Researcher: The target is the molecular chaperone Tir from Zoogloeaceae, possibly a single domain of it: MAVPAPAPAPAPGNGVLVAGNTTYRGAFAIVSEAGEVSGSGTVEWANGERFRGTLVQGRRQGKGRFEWTSGQWYDGDWVNDRAVGQGVLQFPGGNRYEGAVQDGEPSGRGVLVFASGDRYTGEFLRGAFHGQGSYAWKNGNRYEGAWVMGKKHGQGRFYWPSGEAWEGEFRDDLKTDAGHEITASR

The starting minibinder is: MSEKQVILEKFLELLDLAKEYYPEAYDSMKDLYENFARSDDDDSEDYYEARDKLKEKLGWDFFIELLAR

The predicted pose of the binder on its target:
């Protein structure tokens, strides 16, 4: 006699719940007198926005993917309907962010890859390059150093594709008189 | 350049974008700019209020392309 196969894993929820103009597909239930919904699966709102993940009393919680009708999406951590923690933001024009988020904005350490091929790795504050970071242009130029509100500002080093560099104080994206050239090594 | 001057320059960039892409909000954003410019502090909250009007209209992708560089 063949040993019976182990029981299959429980099937994911596959029911459909419609509450108001919102469709919930998966293991969802109304859990409050106010009509709040809890469960896991996919949610589609009347405006065409979608979420795949977990709701707790109507609020997105844990890991989940939210899709805007623009083609933008966020896949990452949720706390009480806010995108907070680690995640990926994909923009419809091809730009992509991966890293820390606060209220759906890059904030903390992360990587932004531009559709152009440019790349920023470093600190963000409220959506802008801030603190210490490295920006690499597609053409081979690179900057490593301080940023304020998306601009090179403070101590930094700019590299040309040759390997030559300039190190010093930057202000409003521009080199100042306080710096010096660095010869390419080897 | 002071932190206030950095914020003022970013604010002017926002106003230029509003004039082109969201002219309906331009006057209210200009009022925020002028209020901030007259003040003695460098609190950036007026800037972010104006920025968020454009962000809501144009989306993050547009912002990243135009303001992060």
């Amino acid at each position: 006699m063949a040993v019976p196969a182990p029981a299959p894993a429980p099937a994911p929820g596959n029911g459909v719940l419609v509450a108001g103009n919102t469709t919930y597909r998966g293991a969802f239930a109304i859990v409050s007198e106010a009509g709040e919904v809890s469960g896991s699966g996919t949610v589609e709102w009347a405006n065409g926005e979608r979420f795949r993940g977990t709701l707790v009393q109507g609020r997105r919680q844990g890991k989940g993917r939210f899709e805007w009708t623009s083609g933008q999406w966020y896949d990452g951590d949720w706390v009480n309907d806010r995108a907070v923690g680690q995640g990926v933001l994909q923009f419809p024009g091809g730009n992509r962010y991966e890293g820390a988020v606060q209220d759906g904005e890059p904030s903390g350490r992360g990587v932004l890859v531009f559709a152009s091929g440019d790349r920023y790795t470093g600190e963000f504050l409220r959506g802008a390059f801030h603190g210490q970071g490295s920006y690499a242009w597609k053409n081979g130029n690179r900057y490593e150093g301080a940023w304020v509100m998306g601009k090179k500002h403070g101590q930094g080093r700019f590299y040309w594709p040759s390997g030559e560099a300039w190190e010093g104080e930057f202000r409003d994206d521009l080199k100042t008189d306080a710096g010096h050239e660095i010869t390419a090594s080897r | 350049m002071s932190e206030k001057q950095v914020i003022l320059e970013k604010f002017l960039e926002l106003l230029d974008l509003a004039k082109e892409y969201y002219p309906e909000a331009y006057d209210s954003m200009k009022d925020l700019y002028e209020n901030f410019a007259r003040s003695d502090d460098d609190d950036s909250e007026d800037y972010y209020e104006a920025r968020d009007k454009l962000k809501e209209k144009l989306g993050w992708d547009f912002f990243i392309e135009l303001l992060a560089r």

Modeller: All structures here are computed, and each mutation's effect is inferred from the predicted interface rather than measured.

Researcher: What happens with R51→K and I64→F?

Modeller: The pair underperforms the start in silico. Binder R51, in helix 3, forms a salt bridge with target E105 and a hydrogen bond to the R126 backbone. Binder I64, in helix 4, rests on target N95 and L112. The variant has no reliable pose, leaving the cause unclear.

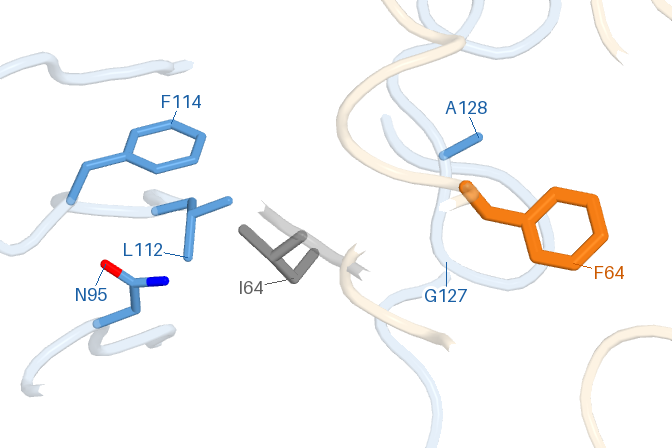
I64→F overlaid on the earlier pose near target N95, L112 and F114, with the old side chain gray, the new orange and the target blue. Dashes in these pictures mark polar contacts in a single prediction; the text follows the consensus of the predictions, so the two can differ.

Researcher: And I64→F with Y47→F?

Modeller: That is a better predicted binder and becomes the working design. In helix 3, F47 keeps the tyrosine's contact with target M149. F64 reaches target F91, L112 and F114, a hydrophobic patch that plausibly suits a ring, though neither mutation is isolated.

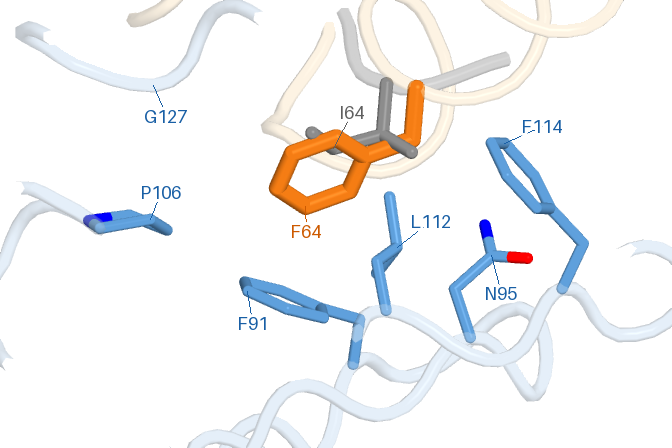
I64→F among target F91, L112 and F114.

Researcher: What does Y48→D do?

Modeller: It scores far below the working design. Y48, in helix 3, lies against target R126, and aspartate yields no dependable pose. A negative charge apparently cannot replace a broad ring against this arginine.

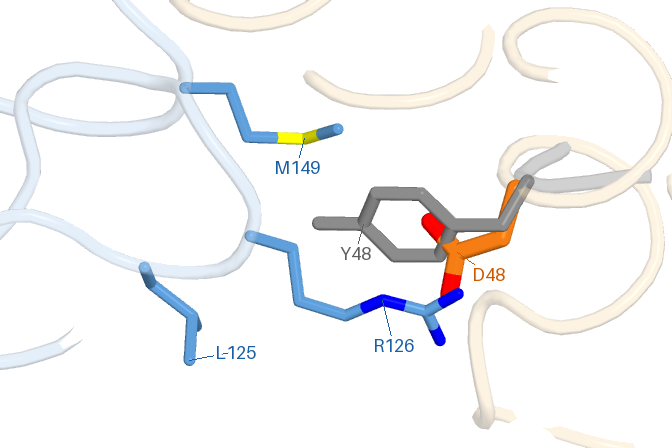
Y48→D overlaid on the earlier pose near target R126 and M149.

Researcher: How about D61→Q with E65→R in helix 4?

Modeller: The result is a much poorer predicted binder, with no trustworthy pose. D61 hydrogen-bonds to target N95 and the G93 backbone, whereas E65 only grazes target N95 and F114. Disturbing D61 seems the likelier cause.

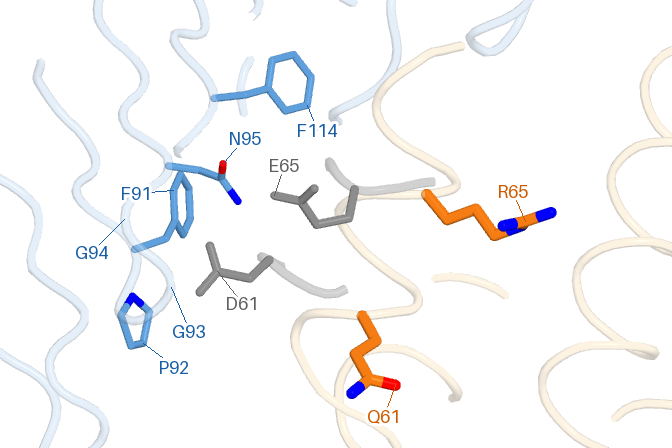
D61→Q and E65→R overlaid on the earlier pose near target G93, N95 and F114.

Researcher: What about I7→L, K10→D and F64→M?

Modeller: They underperform badly in silico. In helix 1, I7 sits on target M149, and K10 brushes M149 and K151. Methionine also removes the ring at binder position 64. With the pose uncertain, the blame cannot be divided.

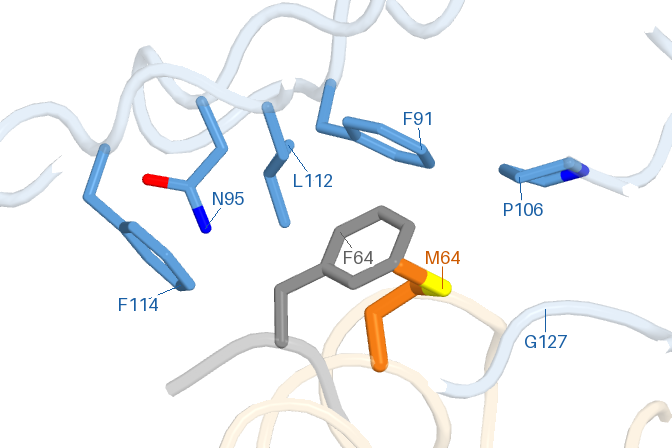
F64→M near target F91, L112 and F114.

Researcher: And K10→V with E65→A?

Modeller: This scores above the working design and replaces it. V10 settles against target M149 and K151, while A65 makes no lasting contact. Trading a positive charge for a compact hydrophobic group beside a target lysine may help, though either mutation could be responsible.

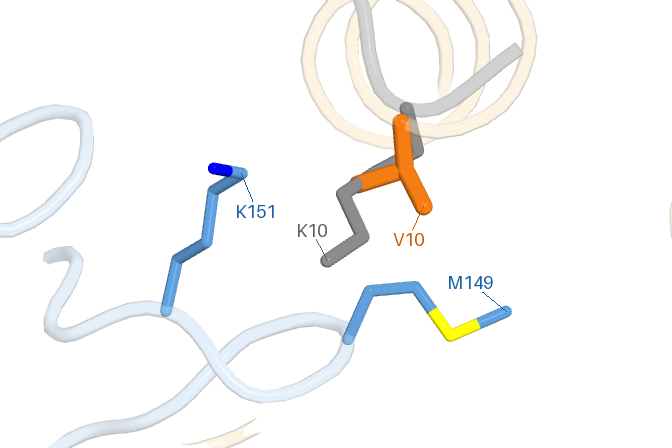
K10→V beside target M149 and K151.

Researcher: How do V6→E and D61→I fare?

Modeller: They make a far poorer predicted binder, which cannot be placed reliably. Glutamate puts a charge where V6, in helix 1, meets target V148 and H153. Isoleucine cannot make D61's side-chain hydrogen bonds. Either could hurt.

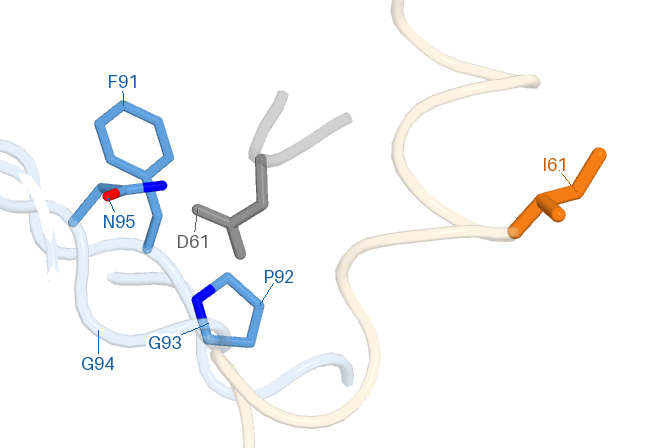
D61→I overlaid on the earlier pose near target G93 and N95.

Researcher: What about just D61→E?

Modeller: It scores well below the working design. E61 only skims target P92 and G93, losing the hydrogen bonds to G93 and N95. The charge is unchanged, so aspartate's shorter reach probably matters.

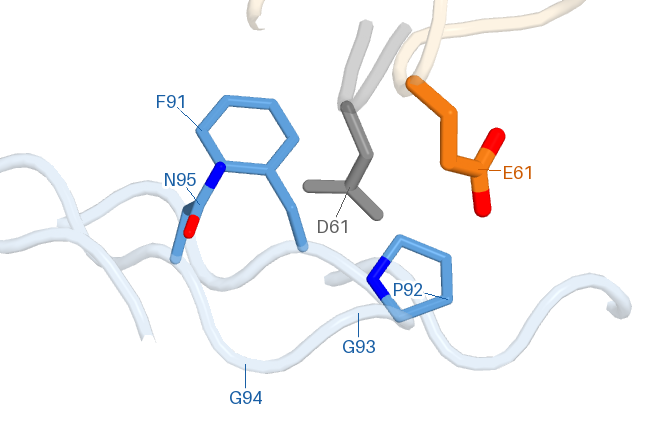
D61→E near target P92, G93 and N95.

Researcher: And W60→T with F64→M?

Modeller: In silico, this underperforms heavily. W60, in helix 4, covers target F91, E105 and G127, so both aromatics on F91 disappear together. No firm pose emerges, and lost packing is a plausible reason.

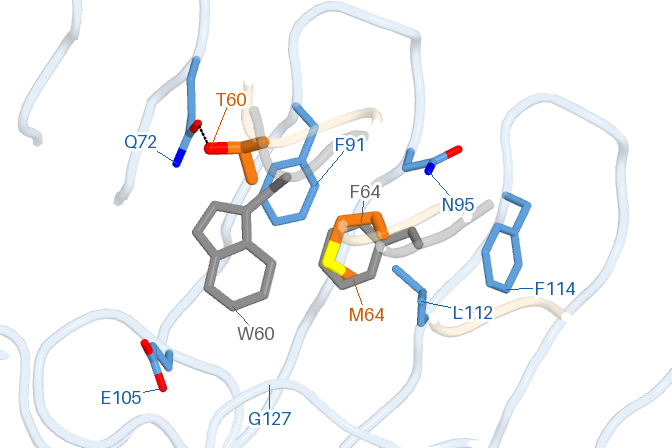
W60→T and F64→M near target F91, E105 and L112.

Researcher: What comes of F47→Y, D61→E and F64→W?

Modeller: The combination is a poorer predicted binder. Y47 still touches target M149, and W64 stays on the hydrophobic patch, trading target N95 for P106. E61 bonds to the target's G93 backbone but not N95. The drop is milder than with D61→E alone, so the other mutations may partly compensate.

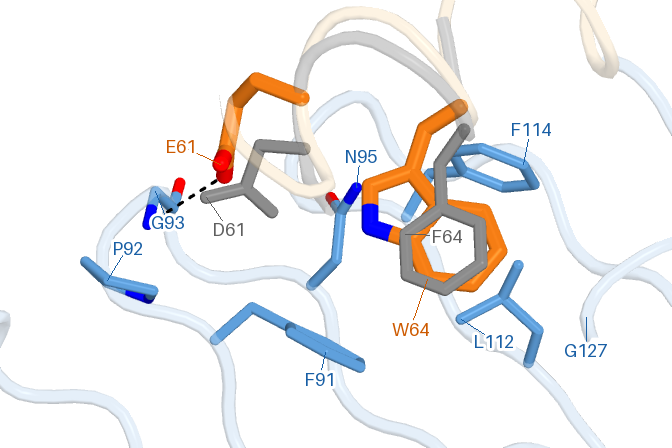
F64→W and D61→E near target F91, G93, N95 and L112.

Researcher: How about R51→D with F64→T?

Modeller: That scores far below the working design, without a convincing pose. Aspartate would face target E105 with a like charge, and threonine offers the hydrophobic patch much less surface. Both may contribute.

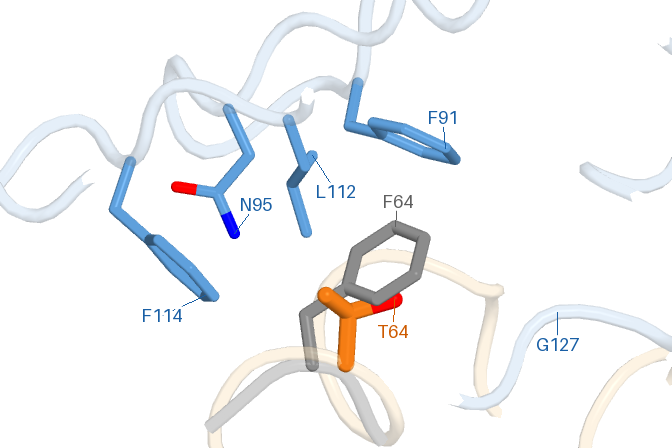
F64→T near target F91, L112 and F114.

Researcher: What does E45→D change?

Modeller: The prediction is about level, so the working design stays. E45, in helix 3, forms a salt bridge with target R126 that the shorter aspartate loses. That bridge appears dispensable.

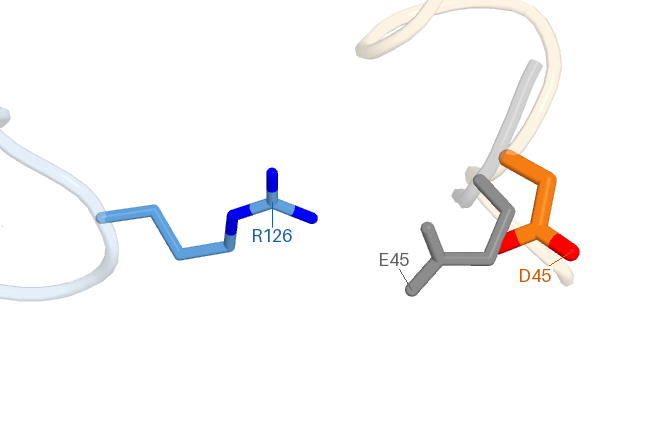
E45→D near target R126.

Researcher: And D61→N with F64→Q?

Modeller: This is a much poorer predicted binder, with an unresolved pose. Asparagine keeps aspartate's size but alters its hydrogen bonding toward target G93 and N95, while glutamine brings a polar group to the hydrophobic patch. Their effects cannot be separated.

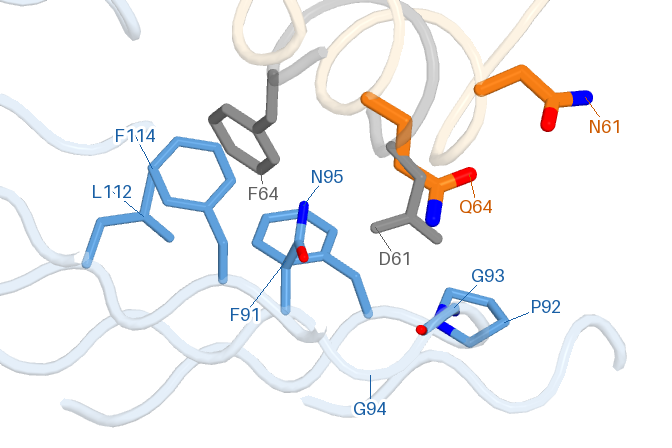
D61→N and F64→Q near target F91, G93, N95 and L112.

Researcher: What about D46→A in helix 3?

Modeller: It outperforms the working design in silico and is carried forward. Neither residue steadily touches the target, so the effect looks indirect, perhaps through alanine's preference for helices. Elsewhere, binder F63 gains contact with target G127 and A128, while L67 leaves target G150.

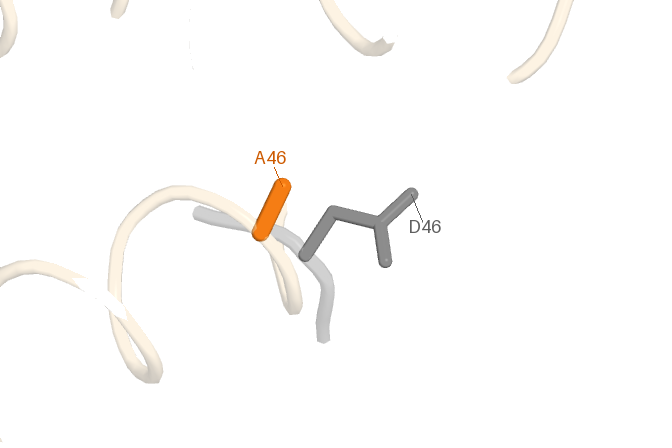
D46→A, with no target residue close enough to draw.

Researcher: How do Y48→F, R51→K and A68→Q do?

Modeller: They score about even with the working design and are not kept. F48 retains target R126 and M149 and adds L125. K51 preserves the bonds to target E105 and R126. Q68, in the binder's tail, stays on target F114 and adds hydrogen bonds to S116 and D118, with no net benefit.

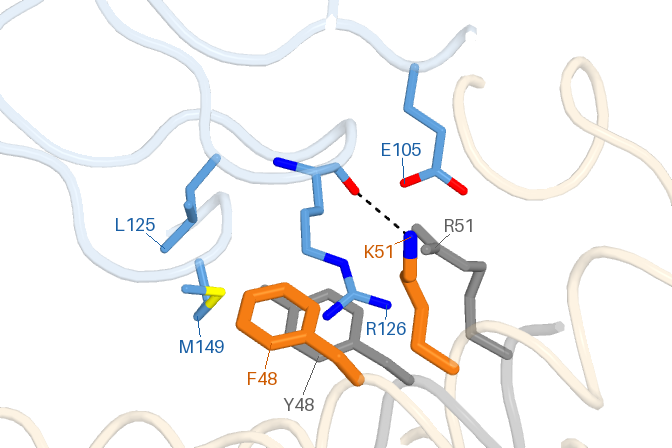
Y48→F and R51→K near target E105, L125, R126 and M149.

Researcher: And E9→L, L67→F and R69→Q?

Modeller: These give a better predicted binder, the new working design. In helix 1, L9 rests on target D172, where glutamate brought a like charge. In helix 4, F67 keeps target A128 and F129 and adds M149 and G150.

The terminal R69 had a salt bridge with target D173 but lay near the positive K152. Q69 instead hydrogen-bonds to target K152, G150 and Y135 and nestles against Y135, W137 and W147. Less repulsion and more packing may explain the shared gain.

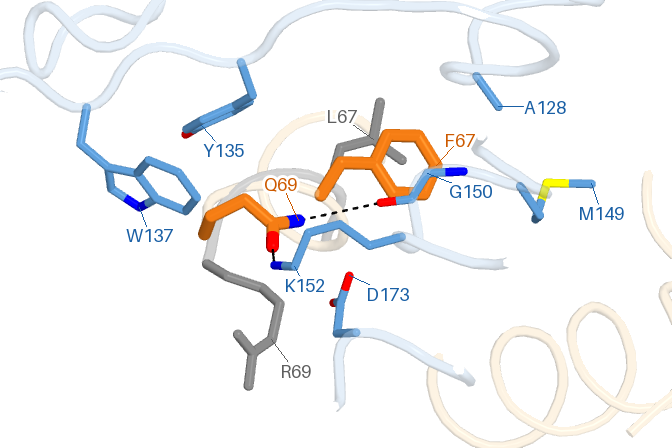
R69→Q and L67→F near target Y135, W137, M149, G150 and K152.

Researcher: What about S2→T with R51→K?

Modeller: The pair scores far below the working design. Near the binder's N-terminus, T2 grazes target H153 as serine did, and K51 keeps the bonds to target E105 and R126. Binder F63 loses target A128 and L66 loses a backbone bond to target K151, but the mutated residues' own contacts do not explain the drop.

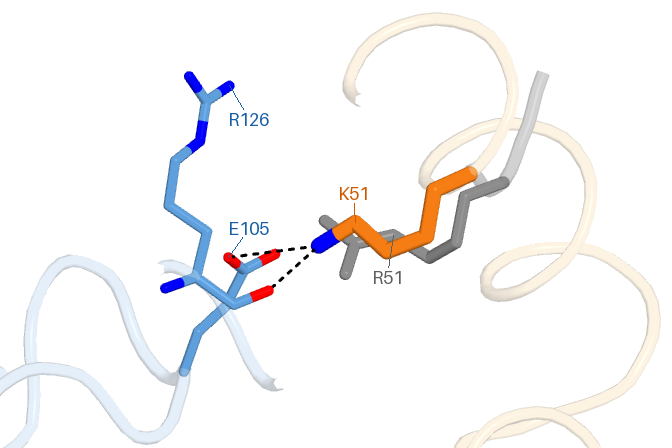
R51→K beside target E105 and R126.

Researcher: Which design is best overall?

Modeller: The one carrying E9→L, K10→V, D46→A, Y47→F, I64→F, E65→A, L67→F and R69→Q. It is a far better predicted binder than the start, with a confidently modelled interface: MSEKQVILLVFLELLDLAKEYYPEAYDSMKDLYENFARSDDDDSEAFYEARDKLKEKLGWDFFFALFAQ

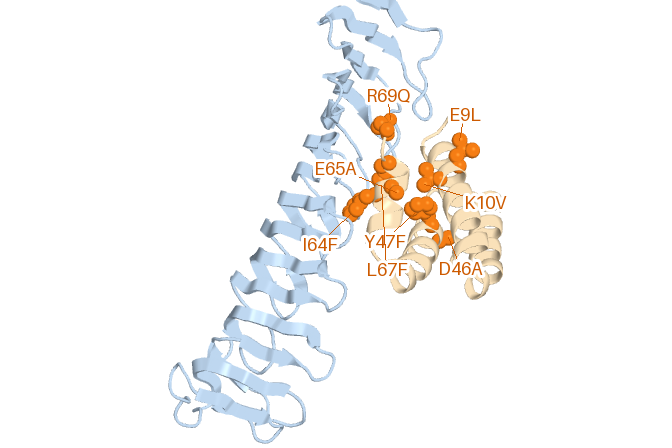
The final complex, target pale blue and binder pale orange, with side chains that differ from the start as orange spheres.

Researcher: What does this target want from a binder?

Modeller: The predictions favor aromatics at binder positions 60 and 64 over target F91 and L112, and a ring at 48 against target R126. The clearest polar preference is aspartate at 61, bonding to target G93 and N95. Position 51 appears to suit a positive charge facing target E105, with arginine the safer choice.

The best design also places hydrophobic residues at 6, 7, 10, 47 and 67 around target V148 to K151, with leucine at 9 and glutamine at 69, though none was tested alone. Alanine at 46 helps away from the interface.

The predictions argue against aspartate at 48 and against lengthening D61. Every variant with a nonaromatic replacement for W60 or F64 also fares much worse, although always alongside other mutations.